# Design review: a nanobody against MJ0448

A loop arginine, set between an asparagine and a tyrosine, is the landmark of this site on MJ0448, an uncharacterized protein from Methanocaldococcus jannaschii. The site combines loops rich in aromatic side chains with helices carrying both acids and bases.

Target sequence: MIKILVDNTAYKKFFAQHGFSALIEINNKRILFDAGQNSITLRENLRLFNEKEGFDYIVLSHGHYDHCDGLKYVIENDLINGKVIAHKDAFLDKYAGNRYIGIDEEIKEYLLKKADLEIIEEPYKIDKDIIVSGYVPREYEYEMEEFQCIKDGKRVKDEVNDDMFLIAKGILITGCSHSGIINVVEYGKKLSEIKGVLGGFHLVGVSDNYLNRIVDYFKSQDFWIMPMHCTGFKALTKLSQLNNFVYGHVGKIIGI

Starting nanobody: QVQLVESGGGMVQPGGSLRLSCAASGFTFDDYGMSWVRRAPGKGPEWVSYISWSGGSTSYADSVKGRFTISRDNAKNTLYLQMNSLKPEDTALYYCARDEIYFESGFDYWGQGTQVTVSS

A model of the two together, with the target as the first chain:
Amino acid sequence: MIKILVDNTAYKKFFAQHGFSALIEINNKRILFDAGQNSITLRENLRLFNEKEGFDYIVLSHGHYDHCDGLKYVIENDLINGKVIAHKDAFLDKYAGNRYIGIDEEIKEYLLKKADLEIIEEPYKIDKDIIVSGYVPREYEYEMEEFQCIKDGKRVKDEVNDDMFLIAKGILITGCSHSGIINVVEYGKKLSEIKGVLGGFHLVGVSDNYLNRIVDYFKSQDFWIMPMHCTGFKALTKLSQLNNFVYGHVGKIIGI
Amino acid sequence: QVQLVESGGGMVQPGGSLRLSCAASGFTFDDYGMSWVRRAPGKGPEWVSYISWSGGSTSYADSVKGRFTISRDNAKNTLYLQMNSLKPEDTALYYCARDEIYFESGFDYWGQGTQVTVSS
């Protein structure tokens, strides 16, 4: 079972916020994929789902505040029962222009010093049905927002090498797809069969030519898509016309 | 484990009144909106009324508006339907349902139902 805990759109009683989080519950494992932007939204949406238990795994799709800073709630309430899985670059100081967009410093310090942190670069198998991608190869052309990070004391371009996805029983879950959504899906196909793709496709602000290519790509696929979060309104208006489109929001439950 | 148990049905003459109750257990009742749904003989399910998790918002099907009042007591984990000015066409099996944001239905749990029969 997959529950959408945080998204820019919410249904009925749930709270919307810029960010992403999903709860995955299979094979007696509770996996939190991202935690959204803040404690209040994550706490209240978990409460509204009547979800009270801790998490056996926490997977960070990448090191941006709108995916990680809801971990403040998780940490303060002792809800980490096992491992935190991330790429090492998730913990870099990250910027969009002059604005800091990385993980909150107190959360970063906790994860690095106190958590059972599993740093990965290669595919990581939680069990027979659950794979975390690790680094996503950039084999297809894509458009990406310009980000920066601090490496070895220097401000450099951030390629977001920490962008990762999770596959649970053929459902691919992505935070923002900063590797490019085609790269995410095509690498996911090498790791597992794909029945559906959900999360942020990061198509906000992309060229019309690239957007049309993305629409054509998904039109030819035999799996459903649930684009959310950073996908963007213009992209959603086009993708929603596809026969395999599913509307996503906080409160959505996907059976697996 | 989620349970919804309806009660308060029975036989009543046209123009009469009944009050239905739904006892909820196995979940945090005030986290969910609740609905009444009815099934008349030989017909499919018909939504009757909705109440938000706090009780601050209510809505009614046109067929019952002005005659039925939905309410809830969150301290007692109980949903209510006050039915006044009952008509023969109100004869149905009445269910309470937990409102859930679900891809296909909008409701995830249902009670066993309580029978309401309006006849002279």
């Amino acid at each position: 079972m997959i529950k959408i805990l945080v998204d820019n759109t919410a249904y009925k009683k749930f709270f919307a916020q810029h960010g992403f989080s999903a709860l995955i519950e299979i094979n007696n494992k509770r996996i939190l994929f991202d935690a959204g932007q803040n404690s209040i939204t994550l706490r209240e949406n978990l409460r509204l789902f009547n979800e009270k238990e801790g998490f056996d795994y926490i997977v960070l799709s990448h090191g941006h505040y709108d995916h990680c800073d809801g971990l403040k709630y998780v940490i303060e309430n002792d809800l980490i029962n096992g491992k935190v899985i991330a790429h090492k670059d998730a913990f870099l100081d990250k910027y969009a222009g002059n604005r800091y967009i990385g993980i909150d410093e107190e959360i970063k310090e906790y994860l690095l010093k106190k958590a059972d942190l599993e740093i990965i670069e290669e595919p990581y198998k939680i069990d027979k049905d659950i794979i975390v991608s690790g680094y996503v190869p950039r084999e297809y052309e894509y458009e990406m927002e310009e980000f920066q990070c601090i490496k070895d004391g220097k401000r450099v371009k951030d390629e977001v090498n920490d962008d990762m996805f999770l596959i649970a029983k053929g459902i691919l879950i992505t935070g923002c797809s900063h590797s490019g959504i085609i790269n995410v899906v095509e690498y996911g196909k090498k790791l597992s069969e794909i029945k559906g793709v959900l999360g942020g496709f990061h198509l906000v602000g992309v060229s019309d030519n690239y957007l049309n290519r993305i629409v054509d790509y998904f039109k030819s696929q035999d799996f459903w898509i649930m684009p959310m979060h950073c996908t963007g309104f213009k992209a959603l208006t086009k993708l929603s016309q596809l026969n395999n489109f599913v509307y996503g929001h906080v409160g959505k439950i996907i059976g697996i | 484990q989620v349970q919804l148990v309806e009660s308060g049905g029975g036989m009543v003459q046209p123009g009469g009144s009944l009050r239905l109750s739904c006892a909820a257990s196995g979940f945090t009742f005030d986290d969910y909106g609740m609905s009444w749904v009815r099934r008349a003989p030989g017909k499919g399910p018909e939504w009757v009324s909705y109440i938000s998790w706090s009780g601050g918002s209510t809505s009614y099907a046109d067929s019952v508006k002005g005659r039925f009042t939905i309410s809830r007591d969150n301290a007692k984990n109980t949903l209510y339907l006050q039915m006044n000015s009952l008509k023969p066409e109100d004869t149905a099996l009445y269910y309470c349902a937990r409102d859930e944001i679900y891809f296909e239905s909008g409701f995830d749990y249902w009670g066993q139902g309580t029978q309401v029969t309006v006849s002279s």

All structures and outcomes here are computed, and none has been checked by experiment. Residues are numbered sequentially along each chain, not by an antibody scheme. Each candidate edits the baseline, the best design so far.

## CDR3 and CDR1

The starting nanobody has no reliable pose, so its residues have no assignable contacts. The first candidate, T28L/I101L, puts leucine into both CDR1 and CDR3. The prediction is just as poor. Neither the added hydrophobic surface nor the shifted branch point settles the binder, and the start remains the baseline.

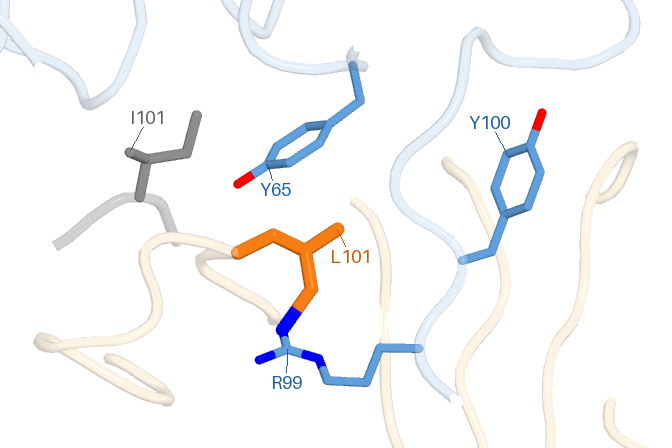
Binder edit I101L near target Y65, R99 and Y100, with the old side chain in gray, the new one in orange and the target's residues in blue. In every panel, a dashed line is a polar contact in that particular model; the discussion ignores those that don't recur across predictions.

Y102W enlarges a CDR3 aromatic from a phenol to an indole. This is an equally poor predicted binder and is dropped. Tryptophan alone does not establish a pose.

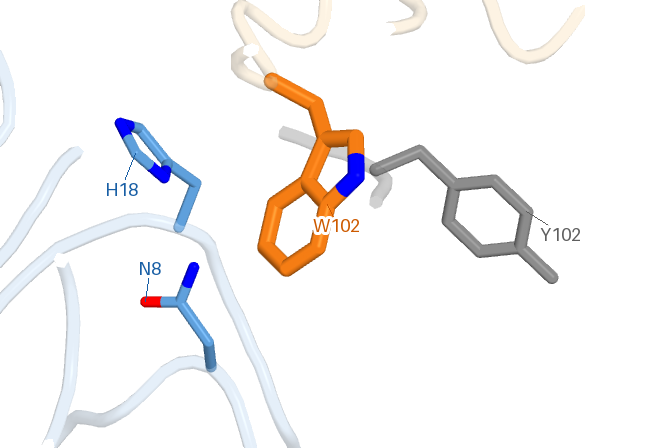
Binder edit Y102W with target N8 and H18.

T28E/F103Y adds an acid to CDR1 and a hydroxyl to a CDR3 ring. Predicted binding stays level with the start, the placement is still uncertain, and neither edit is kept.

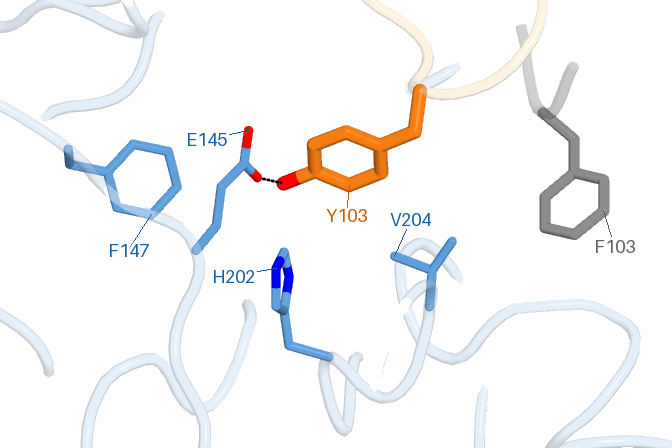
Binder edit F103Y with target E145, F147, H202 and V204.

Y102W/F103H pairs the tryptophan with a smaller, polar ring next door. Again there is no predicted gain or loss and no dependable interface to interpret, so the baseline stands.

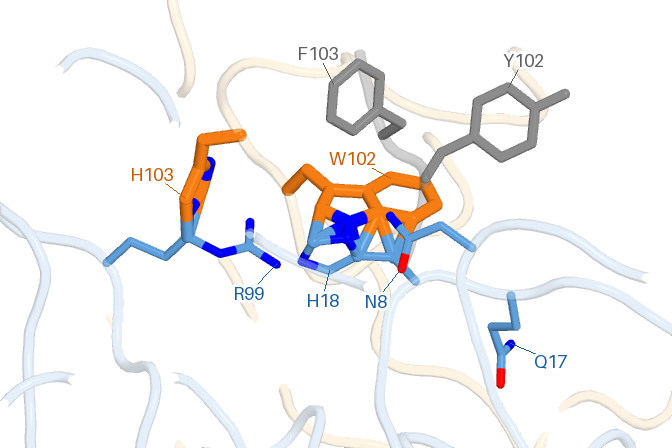
Binder edits Y102W/F103H with target N8, Q17, H18 and R99.

G33R/Y102W/F103Y combines two earlier CDR3 edits with arginine in place of a CDR1 glycine. It comes out far ahead in the prediction and becomes the baseline. Binder R33 forms a salt bridge with target D69, hydrogen-bonds to Q37 and lies against Y65. Binder W102 nestles among target H18, Y65, D66 and I101, while Y103 finds no lasting partner. The arginine may fix an orientation in which the indole can be buried. However, the W102 and Y103 pairing is also new, so no single edit earns the credit.

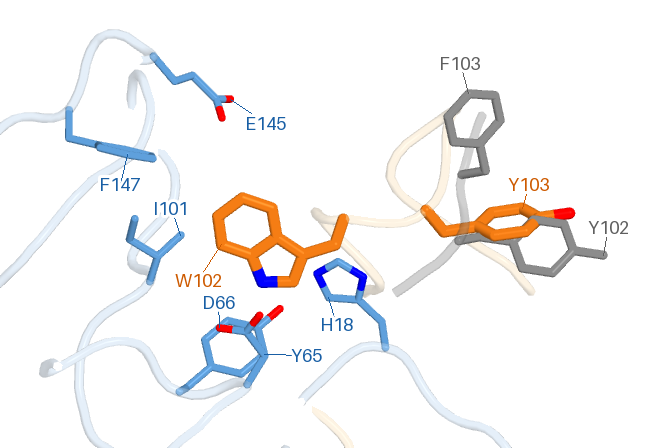
Binder edits Y102W/F103Y with target H18, Y65, D66, I101, E145 and F147.

## The CDRs facing target K72 and the R99 loop

D30W/S54R/I101Y alters every CDR. In the baseline, binder D30 pairs with target K72, S54 hydrogen-bonds to target D104 and touches E106, and binder I101 rests on target Y65, R99 and I101. The result is a large predicted loss, with no trustworthy pose, and the edits are discarded. Each enlarges a residue already in contact, so crowding is plausible, though its source cannot be singled out.

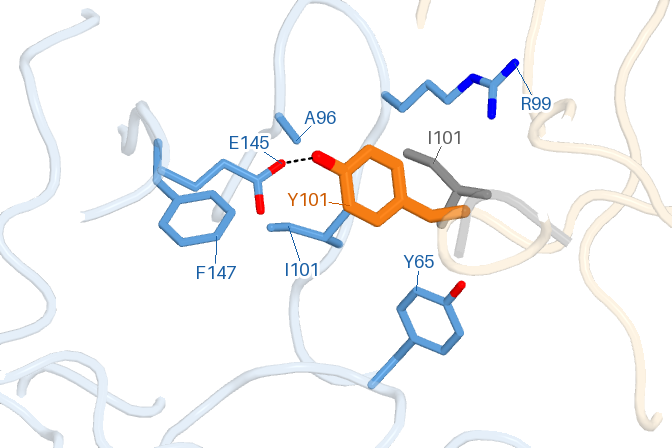
Binder edit I101Y with target Y65, A96, R99, I101, E145 and F147.

D30S/Y50D/I101T puts smaller residues at two of those positions and replaces CDR2 Y50, which leans on target Y100. Predicted affinity is higher, and all three edits carry forward. D50 forms a salt bridge with target R99. T101 hydrogen-bonds to target H18 and, through its backbone, to R99. S30 keeps the backbone bond to target K72 but gives up the salt bridge. The new polar contacts may outweigh that loss and others, including the hydrogen bond from binder W53 to target D69.

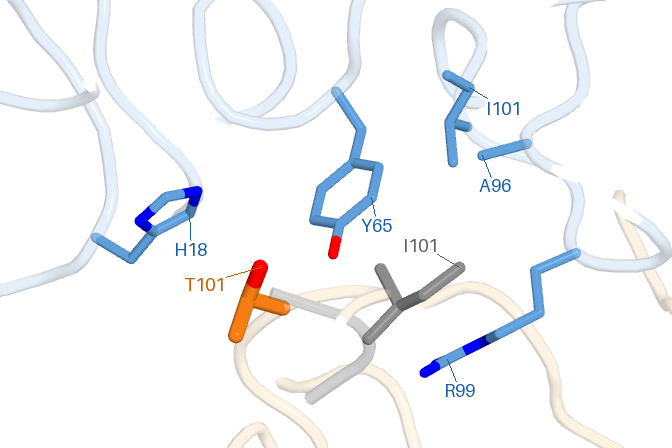
Binder edit I101T with target H18, Y65, A96, R99 and I101.

## Around target H18, Y65 and R99

Next comes S59D/E100M/W102N. CDR2 S59 touches target R99 and bonds to the backbone of Y100. In CDR3, E100 hydrogen-bonds with target H18, Q37 and Y65, while W102 contacts target Y65, D66, A96, R99, I101 and F147 and bonds to E145. The candidate falls far behind in the prediction, loses its defined pose and is set aside. Asparagine probably cannot fill the indole's space, although the other edits may contribute.

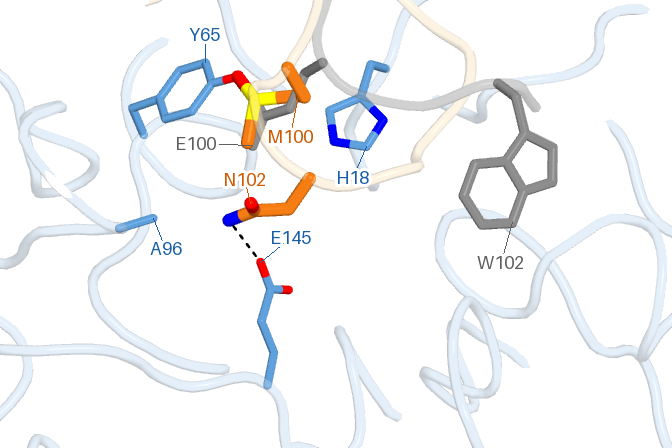
Binder edits E100M/W102N with target H18, Y65, A96 and E145.

T101V exchanges a hydroxyl for a methyl on the binder residue that bonds to target H18 and R99. Predicted affinity is about the same, so threonine stays. Valine still presses against H18 but makes neither hydrogen bond, while CDR2 picks up contacts with target Y100, D104 and E105. Either the lost bonds are worth little or those gains offset them.

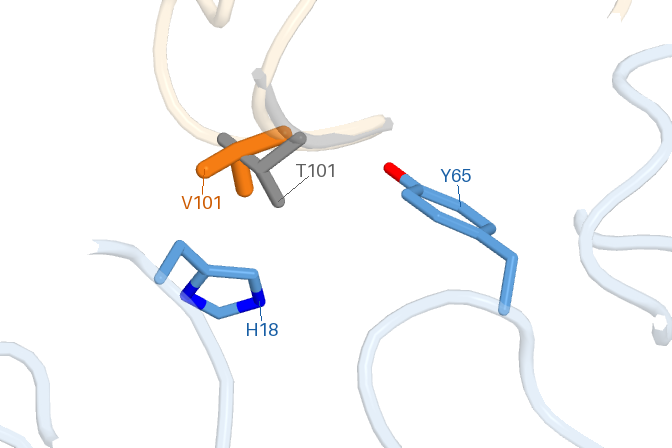
Binder edit T101V with target H18 and Y65.

D50T/G106Y removes the acid paired with target R99 and puts a ring on a CDR3 position with no stable contact. This is a poorer predicted binder, and the baseline holds. T50 only grazes R99, Y106 gains no partner, and binder D31 and Y32 lose their hold on target I40. The cost could come from the missing charge, the loosened CDR1 or the loss of glycine's flexibility.

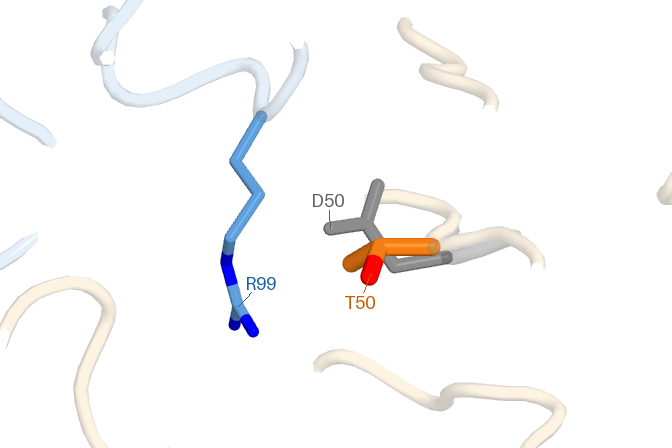
Binder edit D50T with target R99.

## CDR1 and the target helices

T28E/S30D/T58K adds two acids to CDR1 and a lysine to CDR2. Beforehand, T28 just brushes target I40, S30 holds target K72 through its backbone, and T58 has no regular partner. The edits are predicted to stabilize the complex and enter the baseline. E28 lies along target I40 and forms a salt bridge with R43, D30 restores the salt bridge to K72, and binder D31 adds contacts with target N38 and S39. Since K58 stays unengaged, charge pairing with the basic helix residues is the likeliest explanation.

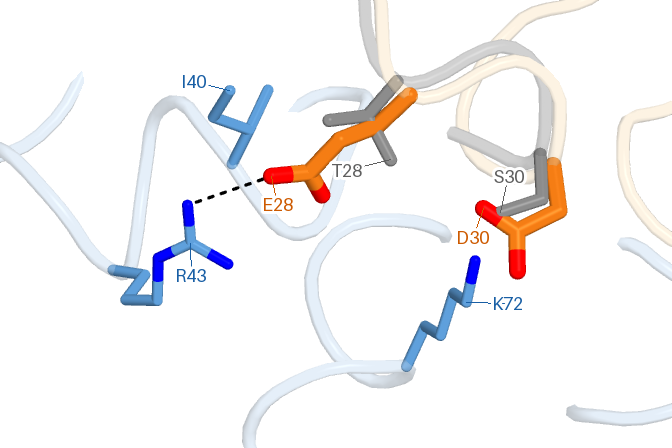
Binder edits T28E/S30D with target I40, R43 and K72.

## CDR2 and the adjoining framework

D50I/K58T/K65E makes the partner of target R99 hydrophobic, returns position 58 to threonine and reverses a framework charge. Neither lysine has a persistent target contact. Predicted affinity is probably lower, and the candidate is not adopted. I50 rests against R99 without a salt bridge, E65 skims target N98, and binder W102 no longer packs against R99. Isoleucine may be nudging the arginine away from the indole.

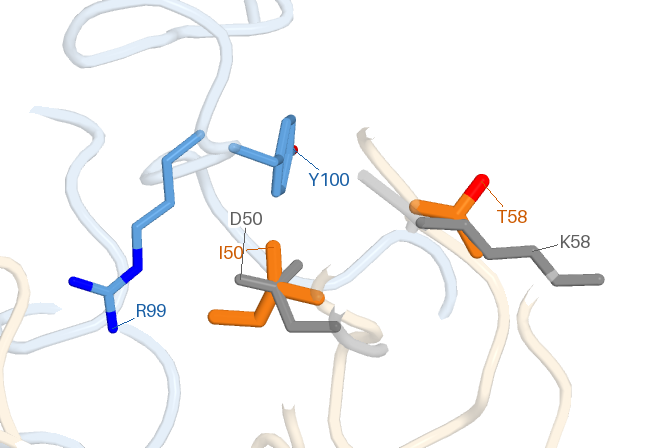
Binder edits D50I/K58T with target R99 and Y100.

D50V/K65E replaces the same salt-bridging aspartate with valine and repeats the framework edit, leaving K58 in place. The result is a predicted gain and a new baseline. V50 makes only glancing contact with target R99 and Y100, and E65 has no steady partner. Along CDR2, S52 now touches target D104, S57 bonds to the backbone of target E105, and S59 moves from target R99 to Y95.

The salt bridge at position 50 is therefore dispensable here, and CDR2 may seat better around valine. Size alone is an incomplete explanation, because the similarly sized threonine appears in a predicted loss. Each variant has different companion edits, which prevents a clean ranking.

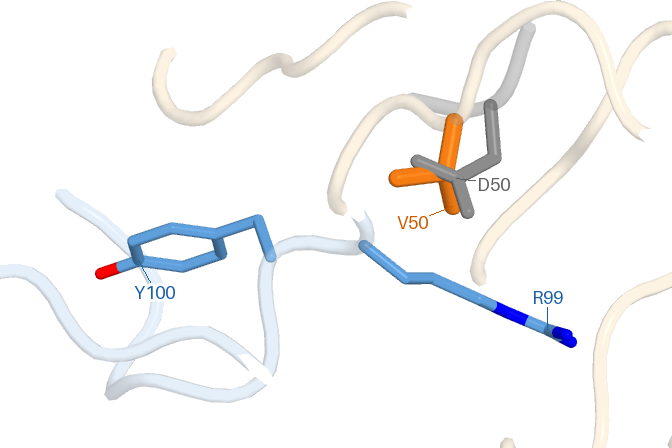
Binder edit D50V with target R99 and Y100.

## The rim at target Y100 and V204

K58W/R98K/Y103H changes a lysine that now brushes target Y100, a CDR3 arginine without a consistent target contact, and a tyrosine now resting on target H18 and V204. Predicted affinity is far lower, no credible pose remains, and the edits are dropped. The old contacts do not readily explain this. Binder R98 might support the shape of CDR3 from its base, or tryptophan might fit badly at 58.

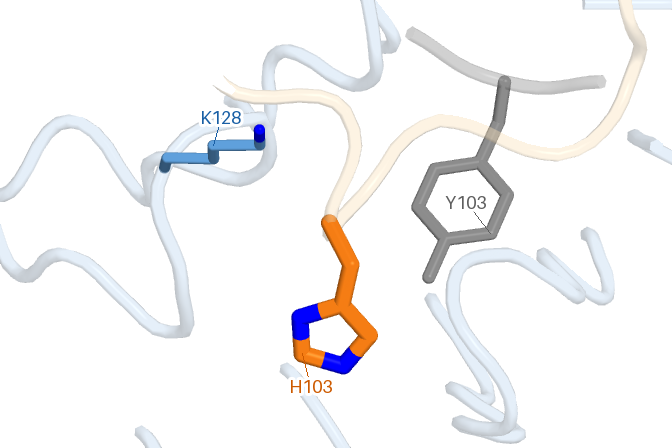
Binder edit Y103H with target K128, the old binder overlaid on the new pose.

K58Y/E65Y/T101S/Y103H/S105H revisits positions 58 and 103, trims the threonine bonded to target H18 and R99, and changes the unengaged binder residues E65 and S105. It comes out ahead in the prediction, and all five edits are kept. H103 trades the tyrosine's packing for a hydrogen bond to target E145, S101 preserves the threonine's contacts, and binder D31 gains a hydrogen bond to target S39. Y58 only skims target Y100, and binder Y65 and H105 make no lasting contact. The E145 bond may help, though it is not isolated. Histidine is evidently tolerated at 103, which points toward K58W or R98K as the previous candidate's problem.

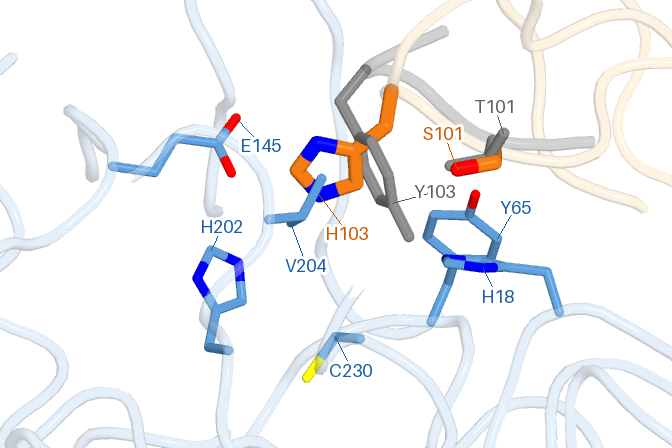
Binder edits T101S/Y103H with target H18, Y65, E145, H202, V204 and C230.

## CDR1 between target Y65 and Y100

R33Y replaces a binder arginine that now lies against target Y65, bonds to the backbone of target Y100 and sits near the like charge of target R99. This single edit is predicted to destabilize the complex severely, leaving no reliable pose, so R33 stays. Arginine's flexible reach and hydrogen-bond donors apparently matter more than any repulsion, and a rigid ring may not fit the same space.

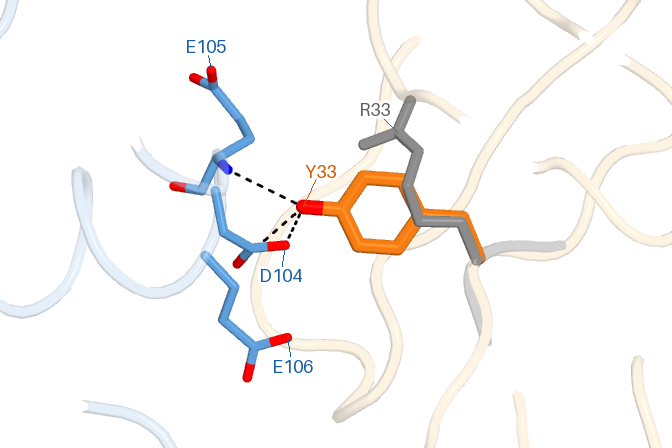
Binder edit R33Y with target D104, E105 and E106, the old binder overlaid on the new pose.

## The whole interface

The best design is T28E/G33R/Y50V/T58Y/K65Y/I101S/Y102W/F103H/S105H relative to the start. It is a far better predicted binder, with a confidently modelled interface.

Final sequence: QVQLVESGGGMVQPGGSLRLSCAASGFEFDDYRMSWVRRAPGKGPEWVSVISWSGGSYSYADSVYGRFTISRDNAKNTLYLQMNSLKPEDTALYYCARDESWHEHGFDYWGQGTQVTVSS

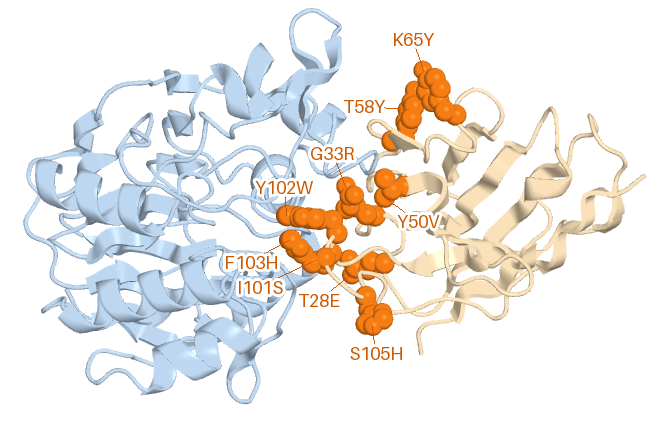
The final complex, with the target in pale blue, the binder in pale orange and side chains that differ from the start as orange spheres.

The predictions favor a core of arginine at binder position 33, against target Y65, and tryptophan at 102, among target Y65, R99, I101 and F147. The arginine has the most direct support, and the tryptophan is insufficient alone. Around them, binder D99 pairs with target R99, and binder E100 bonds to the backbone of target H18. Position 101 suits a small side chain, with or without a hydroxyl, and histidine at 103 can reach target E145.

Farther out, the predictions favor acids at binder 28, 30 and 31, facing target R43 and K72. In CDR2, serines at 52 and 54 bond to target D104, W53 spreads across the neighboring helices, and valine serves at 50 without a charge. The clearest change to avoid is R33Y. Added bulk at 30, 54 and 101, the S59D/E100M/W102N combination, and K58W with R98K also accompany large predicted losses, though only as parts of grouped edits.